Q: Which surface of the target, starvation-inducible DNA-binding protein, does this 73-residue minibinder cover?

The target sequence is: MAKSNEEVVKVLNQQVANWTVAFTKLHNFHWYVKGPNFFSLHTKFEELYDEASQYIDDLAERILAAGGNPVATLKESLELSIIKEAGKGYKAEEMVEELTHDFDNVSKQLEEAIEVASNAEDDVTEDMFIGMQTSIDKHNWMLKSYLGK

The starting binder is: GKNMTPEEREERIAEVKAQIAKDKEYLAAVEELMEAMGYSEENKPMYNILSKRRNRLKRRIAKYEAELAELQQ

Folding the sequences together gives this model.
Amino acid sequence: MAKSNEEVVKVLNQQVANWTVAFTKLHNFHWYVKGPNFFSLHTKFEELYDEASQYIDDLAERILAAGGNPVATLKESLELSIIKEAGKGYKAEEMVEELTHDFDNVSKQLEEAIEVASNAEDDVTEDMFIGMQTSIDKHNWMLKSYLGK
Amino acid sequence: GKNMTPEEREERIAEVKAQIAKDKEYLAAVEELMEAMGYSEENKPMYNILSKRRNRLKRRIAKYEAELAELQQ
């Protein structure tokens, strides 16, 4: 019982870290994107960091409800995140391509997280992860379509 | 499971109905993505991944529908 709760908190915190890094990365892309597709990408990156902000709040509140401690420093987030910070000098297509890899990796990690929540019989957390994965998969398809993939 | 008060039972019925509706929305979104992508040898790995996610959602819906049926006996 306590051990399965710790496993759920762990996978929740991995997502807190991911989306904390993604939030800053998406702001970087939002500010620095240039080119003929500026208006659409500028708006899309904003949509995504707004979604990231909502995920961070929801995940942290879920962790607190489970009796855990949410990751709440940039240092811990960087250490835990599978998403790496933005590079410098990215062209628009490079920004989008990097996000497709980030979202592929997050979706794969969420697949494992869903199983952890399911095994713990934590229906609320399981639902949250499924909703995130569903949204991320749709965003990722759109981003790949943008790249012609 | 039938040791609920009438109020607890109605509350659970409402919760299960809400969860079924939510999972059906997720299922529709996954199916829409599969349709937009289309099956091809190039798309096969991602299409198969999405198919597994679709099937998980179908199993979750079936589980909740069975619970709902029992609660409404």

A: The site is a helical surface running from target Asp104 to Ser118 and from Glu126 to Lys144, with a mix of charged, polar and hydrophobic side chains. All structures and effects on binding here are computed, from a model's assessment of the predicted interface, rather than measured.

Q: What does Tyr64Phe do in the binder's second helix?

A: The starting design cannot be placed reliably on the target, so Tyr64 has no assignable partners. Predicted binding is essentially unchanged. The placement stays uncertain without the hydroxyl, and the start remains the running best.

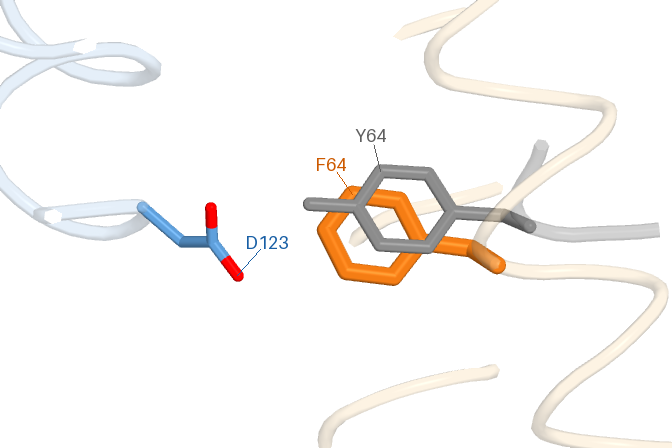
Tyr64Phe is shown with target Asp123, with the old side chain in gray, the new one in orange and target residues in blue. Here and below, any dashes link polar atoms that lie close in one sampled model; the discussion ignores those that don't recur across predictions.

Q: How about Arg53Leu, in the same helix?

A: Arg53's contacts are also undefined in the start. The predicted effect is negative, so arginine stays. This variant has no dependable binding geometry either, which leaves no contacts to explain the result.

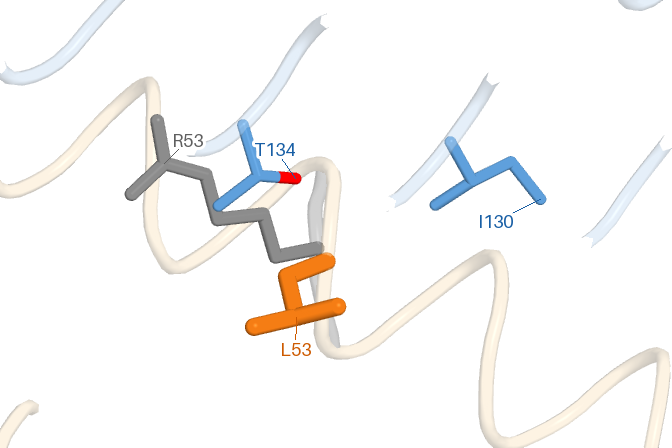
Arg53Leu appears with target Ile130 and Thr134, with the old binder overlaid on the new pose.

Q: And Met46Gln, also in the second helix?

A: What Met46 touches is likewise unresolved. Swapping it for polar glutamine is expected to leave affinity about the same, and the binder still has no settled position. Methionine is retained.

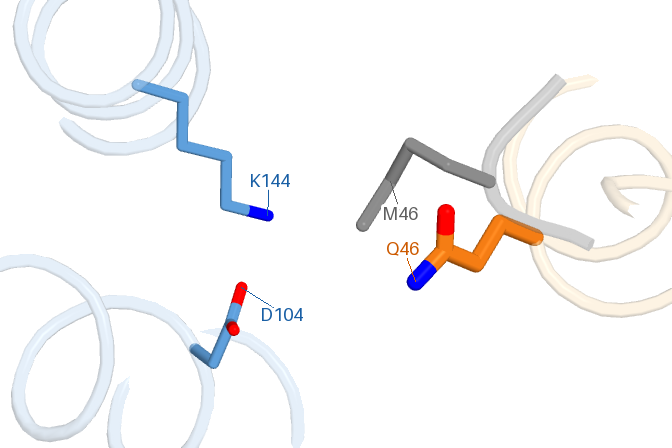
Met46Gln is drawn with target Asp104 and Lys144.

Q: What happens with Tyr26Arg in the first helix?

A: Tyr26 has no contacts that can be trusted. The substitution is predicted to strengthen binding greatly, and this variant becomes the running best. The binder now has a defined position, with Arg26 forming a salt bridge to target Asp127, hydrogen bonding to its backbone and lying against target Ile130 and Thr134. Arginine probably suits the spot because its charged tip pairs with the acid while its long stem covers the neighboring surface.

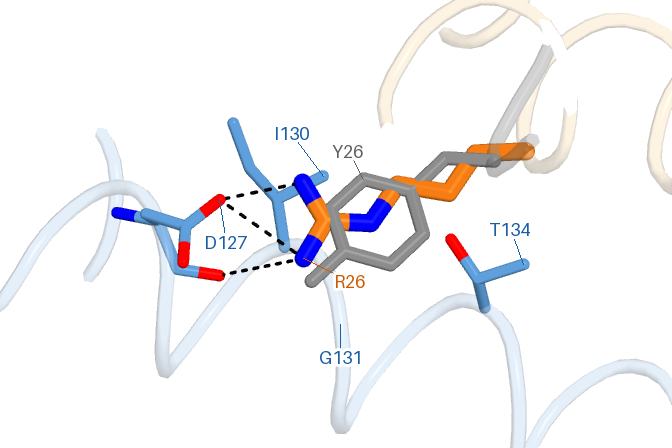
Tyr26Arg is shown among target Asp127, Ile130, Gly131 and Thr134.

Q: With Arg26 in place, what does Arg53Tyr do?

A: Binder Arg53 now hydrogen bonds to target Ser107, forms salt bridges with Glu111 and Asp137, and rests against Gln133. Tyrosine is expected to reduce affinity sharply, and is not kept. The binder's placement becomes uncertain again, perhaps because the rigid ring gives up the charge pairs without fitting the space.

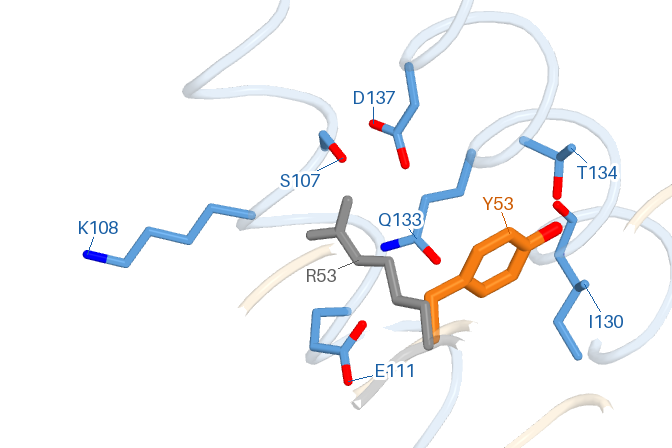
Arg53Tyr is overlaid on the earlier pose, with target residues including Ser107, Glu111, Gln133 and Asp137.

Q: What about Pro45Glu in the second helix?

A: Pro45 makes no persistent contact with the target. The predicted effect is neutral, so the running best stands. Glutamate finds no lasting partner either, which may be why it matters little. Elsewhere, binder Leu50 gains contact with target Asp137, while binder Leu33 loses target Lys138.

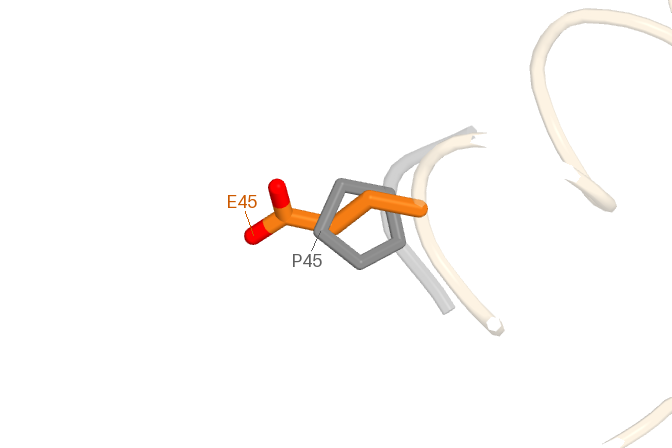
Pro45Glu is shown with no target residue near enough to draw.

Q: Further along that helix, how does Arg60Val fare?

A: Arg60 makes salt bridges with target Glu126 and Asp127 and leans on Ile130. Binding is predicted to weaken greatly, so arginine stays. No reliable arrangement of the complex emerges. Short, uncharged valine cannot replace those salt bridges, which likely help hold the binder in position.

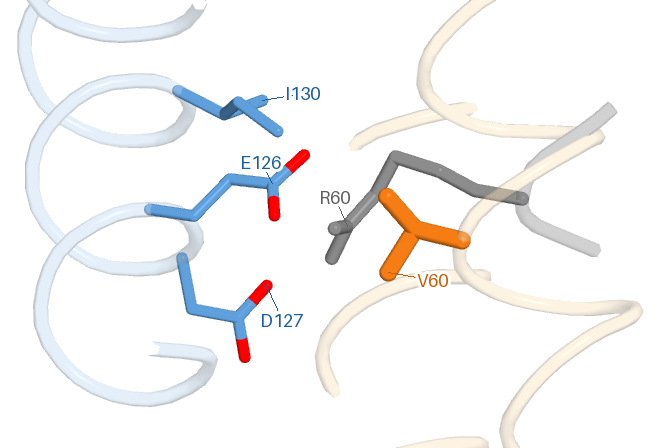
Arg60Val appears beside target Glu126, Asp127 and Ile130.

Q: What does Arg53Leu do now that the binder carries Arg26?

A: Arg53 has the same partners on the target: Ser107, Glu111, Gln133 and Asp137. This time leucine is expected to enhance affinity, making Tyr26Arg + Arg53Leu the running best. Leu53 sits against target Gln133 and Thr134, and binder Met46 gains target Asp137, Asn140 and Trp141. Binder Leu33 loses target Asp137, and binder Arg56 loses its salt bridge to target Glu111.

A compact hydrophobic side chain may fit where tyrosine's ring does not. Since the same substitution has a negative predicted effect in the start, the benefit seems to depend on Arg26 positioning the binder.

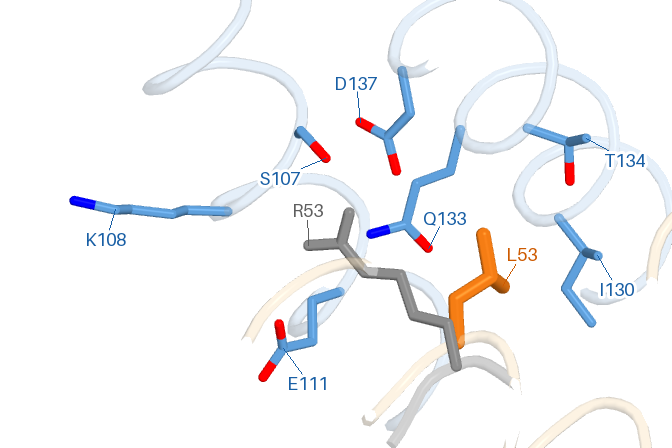
Arg53Leu is shown with target residues including Ser107, Glu111, Gln133, Thr134 and Asp137.

Q: What comes of Gln19Arg in the first helix?

A: Gln19 hydrogen bonds to target Asp127. The predicted effect is strongly negative, and glutamine is retained. Arg19 lies against target Asp123 instead. Binder Arg60 gains packing with target Asp127, but binder Arg26 loses target Ile130. The longer side chain may disturb the arrangement around Asp127, even though its charge looks suitable.

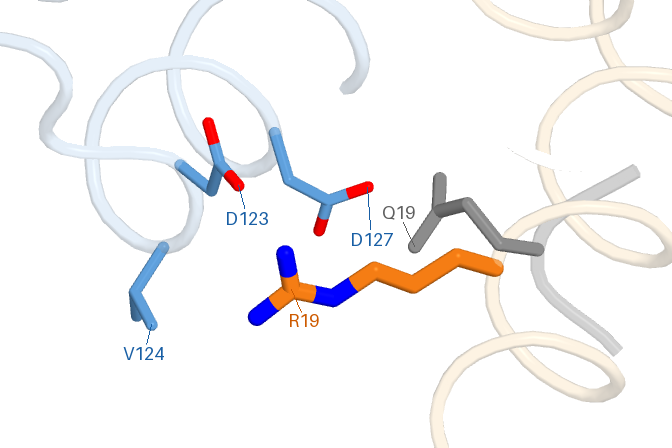
Gln19Arg is drawn with target Asp123, Val124 and Asp127.

Q: And Met46Ala?

A: In the running best, Met46 reaches across target Asp137, Asn140, Trp141 and Lys144. Expected affinity hardly moves, and the substitution is not carried forward. Alanine only grazes Lys144, which suggests that methionine's broad contact contributes little on balance.

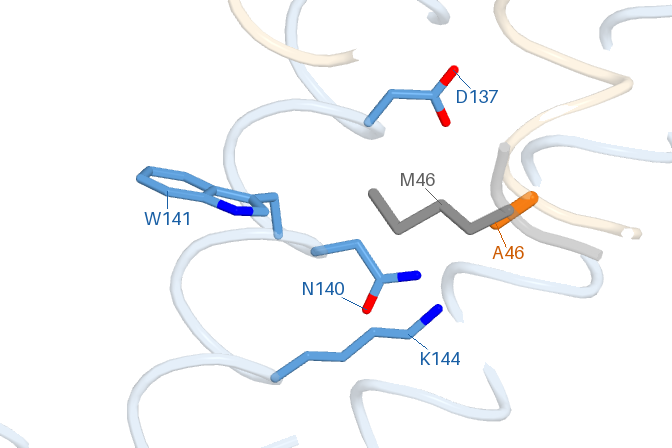
Met46Ala appears with target Asp137, Asn140, Trp141 and Lys144.

Q: What does Ala36Trp do in the first helix?

A: Ala36 rests on target Trp141. The substitution is predicted to weaken binding, so alanine stays. The new tryptophan still meets Trp141 and gains no other partner. The contacts alone do not explain the decline, though a small side chain may let the helix sit more comfortably against the target's ring.

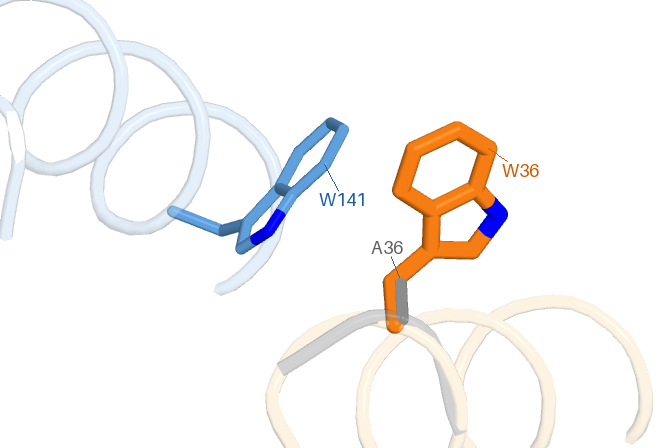
Ala36Trp is shown next to target Trp141.

Q: How about Lys22Tyr, in the same helix?

A: Lys22 forms a salt bridge with target Asp127. A large reduction in affinity is expected, and lysine is kept. Tyrosine only brushes Asp127, and the binder shifts. Its Gln19 and Arg26 lose their hydrogen bonds to that residue, and Arg26 leaves target Ile130. Binder Pro45, Met46 and Ile49 pick up target Trp141, Lys138 and Asp137, respectively, apparently without compensating. The lysine's charge pair probably helps keep the helix aligned.

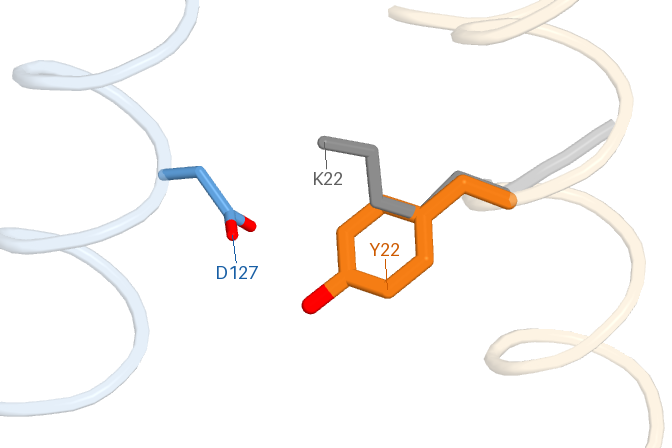
Lys22Tyr is drawn with target Asp127, with the old binder overlaid on the new pose.

Q: What happens with Ala29Ile, also in the first helix?

A: Ala29 has no consistent partner on the target. The predicted effect is positive, and Ile29 joins Arg26 and Leu53 in the running best. Isoleucine reaches target Thr134 and Lys138. It likely fills space that alanine leaves open, since threonine's methyl group and lysine's carbon chain both offer nonpolar surface.

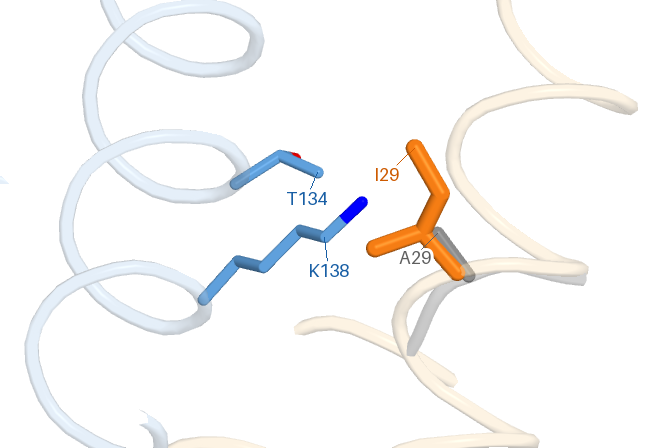
Ala29Ile appears with target Thr134 and Lys138.

Q: In the second helix, what does Arg56Asn do?

A: Arg56 lies along target Ile114 and Ile130 and forms salt bridges with Glu115 and Glu126. Asparagine is predicted to weaken binding severely, and is not adopted. The binder no longer has a trustworthy placement, plausibly because asparagine lacks both the length to cover the isoleucines and the charge to pair with the glutamates.

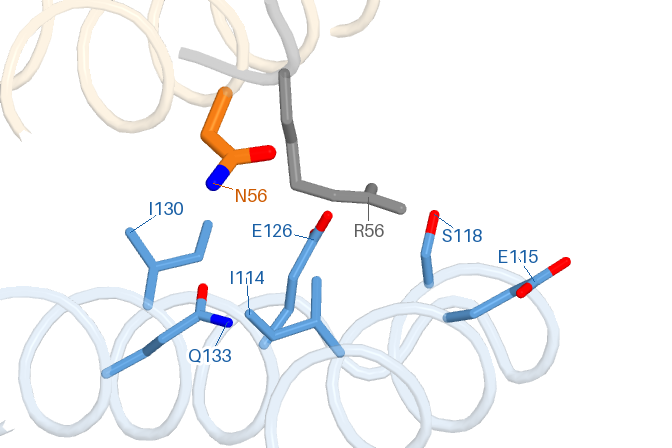
Arg56Asn is shown with target residues including Ile114, Glu115, Glu126 and Ile130.

Q: And Leu57Trp, next door?

A: Leu57 makes only glancing contact with target Ile130. The predicted effect is large and negative, so leucine stays. The variant's position is too uncertain to assign contacts. A bulky ring may crowd the area around Ile130, where binder Arg26, Arg56 and Arg60 already converge.

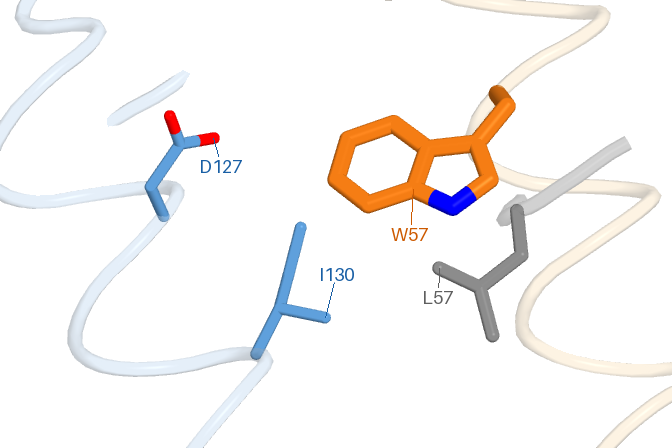
Leu57Trp is drawn with target Asp127 and Ile130.

Q: How does Leu33Tyr fare in the first helix?

A: Leu33 nestles against target Asp137, Lys138 and Trp141. Tyrosine is expected to reduce affinity greatly, leaving the running best as it is. It keeps only Trp141, and binder Met46 loses target Asn140, Trp141 and Lys144. Since trimming Met46 has little predicted effect, the likelier cause is a poor fit of the larger, more polar ring at position 33.

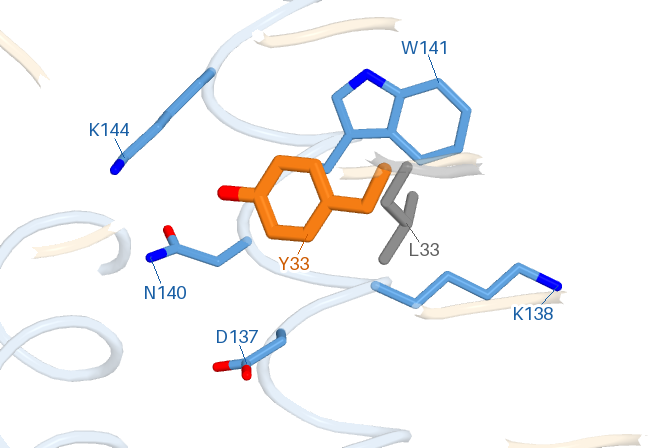
Leu33Tyr appears among target Asp137, Lys138, Asn140, Trp141 and Lys144.

Q: What about Asp23Asn, in that helix too?

A: Asp23 sits near target Asp127, which shares its negative charge. Predicted binding stays about level, and the substitution is not taken up. Asn23 lightly touches Asp127, while binder Met37 and Leu57 gain target Trp141 and Ile130, respectively. Binder Arg60 trades its salt bridge with target Asp127 for one with Asp123, and binder Gln19 and Arg26 lose their hydrogen bonds to Asp127. Those losses may offset any relief from repulsion.

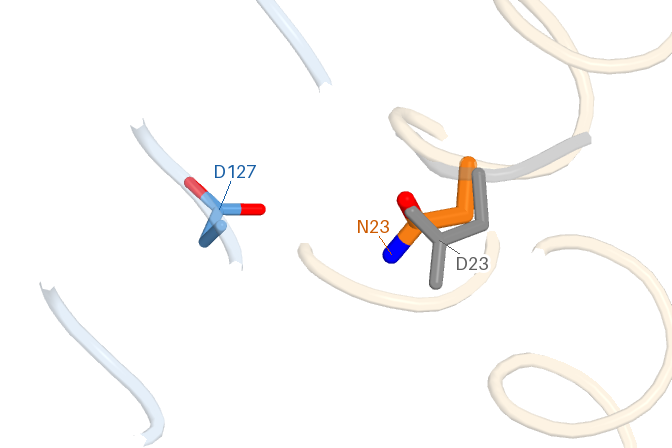
Asp23Asn is shown beside target Asp127.

Q: What does Leu50Tyr do in the second helix?

A: Leu50 lies against target Asp137. No clear change in affinity is expected, so leucine remains. Tyrosine keeps that contact, while binder Met46 leaves target Asp137, Asn140 and Trp141 for Asp104. Binder Lys52 and Leu53 gain packing with target Glu111 and Ile130, respectively. The gains and losses appear to balance.

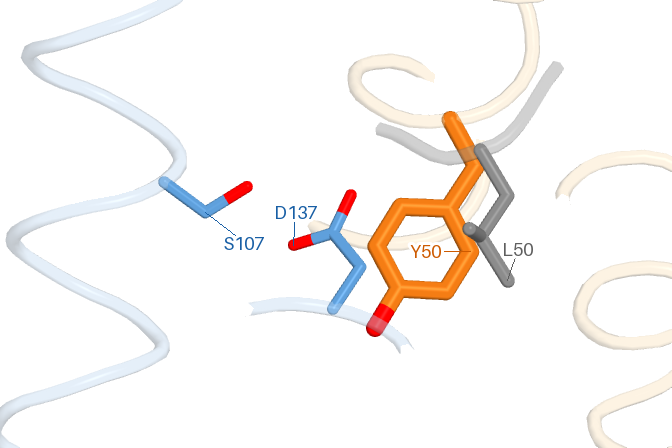
Leu50Tyr is drawn with target Ser107 and Asp137.

Q: Which design comes out best overall?

A: It is Tyr26Arg + Ala29Ile + Arg53Leu, which has a confidently modelled interface and is predicted to bind far more strongly than the start.

Its sequence is: GKNMTPEEREERIAEVKAQIAKDKERLAIVEELMEAMGYSEENKPMYNILSKLRNRLKRRIAKYEAELAELQQ

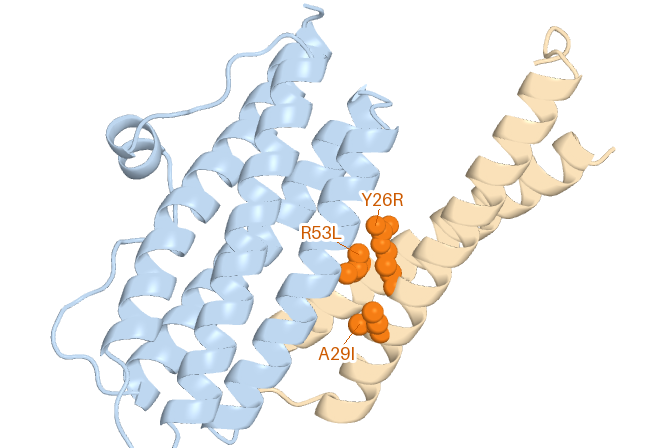
The whole final complex is shown with the target in pale blue, the binder in pale orange and the side chains of Tyr26Arg + Ala29Ile + Arg53Leu as orange spheres.

Q: So what does this target want from a binder?

A: The predictions favor long, positively charged side chains at binder positions 22, 26, 56 and 60, facing the acidic patch of target Glu115, Glu126 and Asp127. Lysine serves at 22, while the arginines at the other three also cover target Ile130. More positive charge is not automatically favored, since binder position 19 does better with a hydrogen-bonding glutamine than with arginine.

Along the target surface from Gln133 to Trp141, they favor aliphatic binder residues: Ile29, Leu33, a small Ala36 and, once Arg26 is present, Leu53. The substitutions at binder positions 23, 45, 46 and 50 make little predicted difference. The ones to avoid, by these predictions, are short, neutral replacements for Arg56 or Arg60, tyrosine at 22, 33 or 53, and tryptophan at 36 or 57.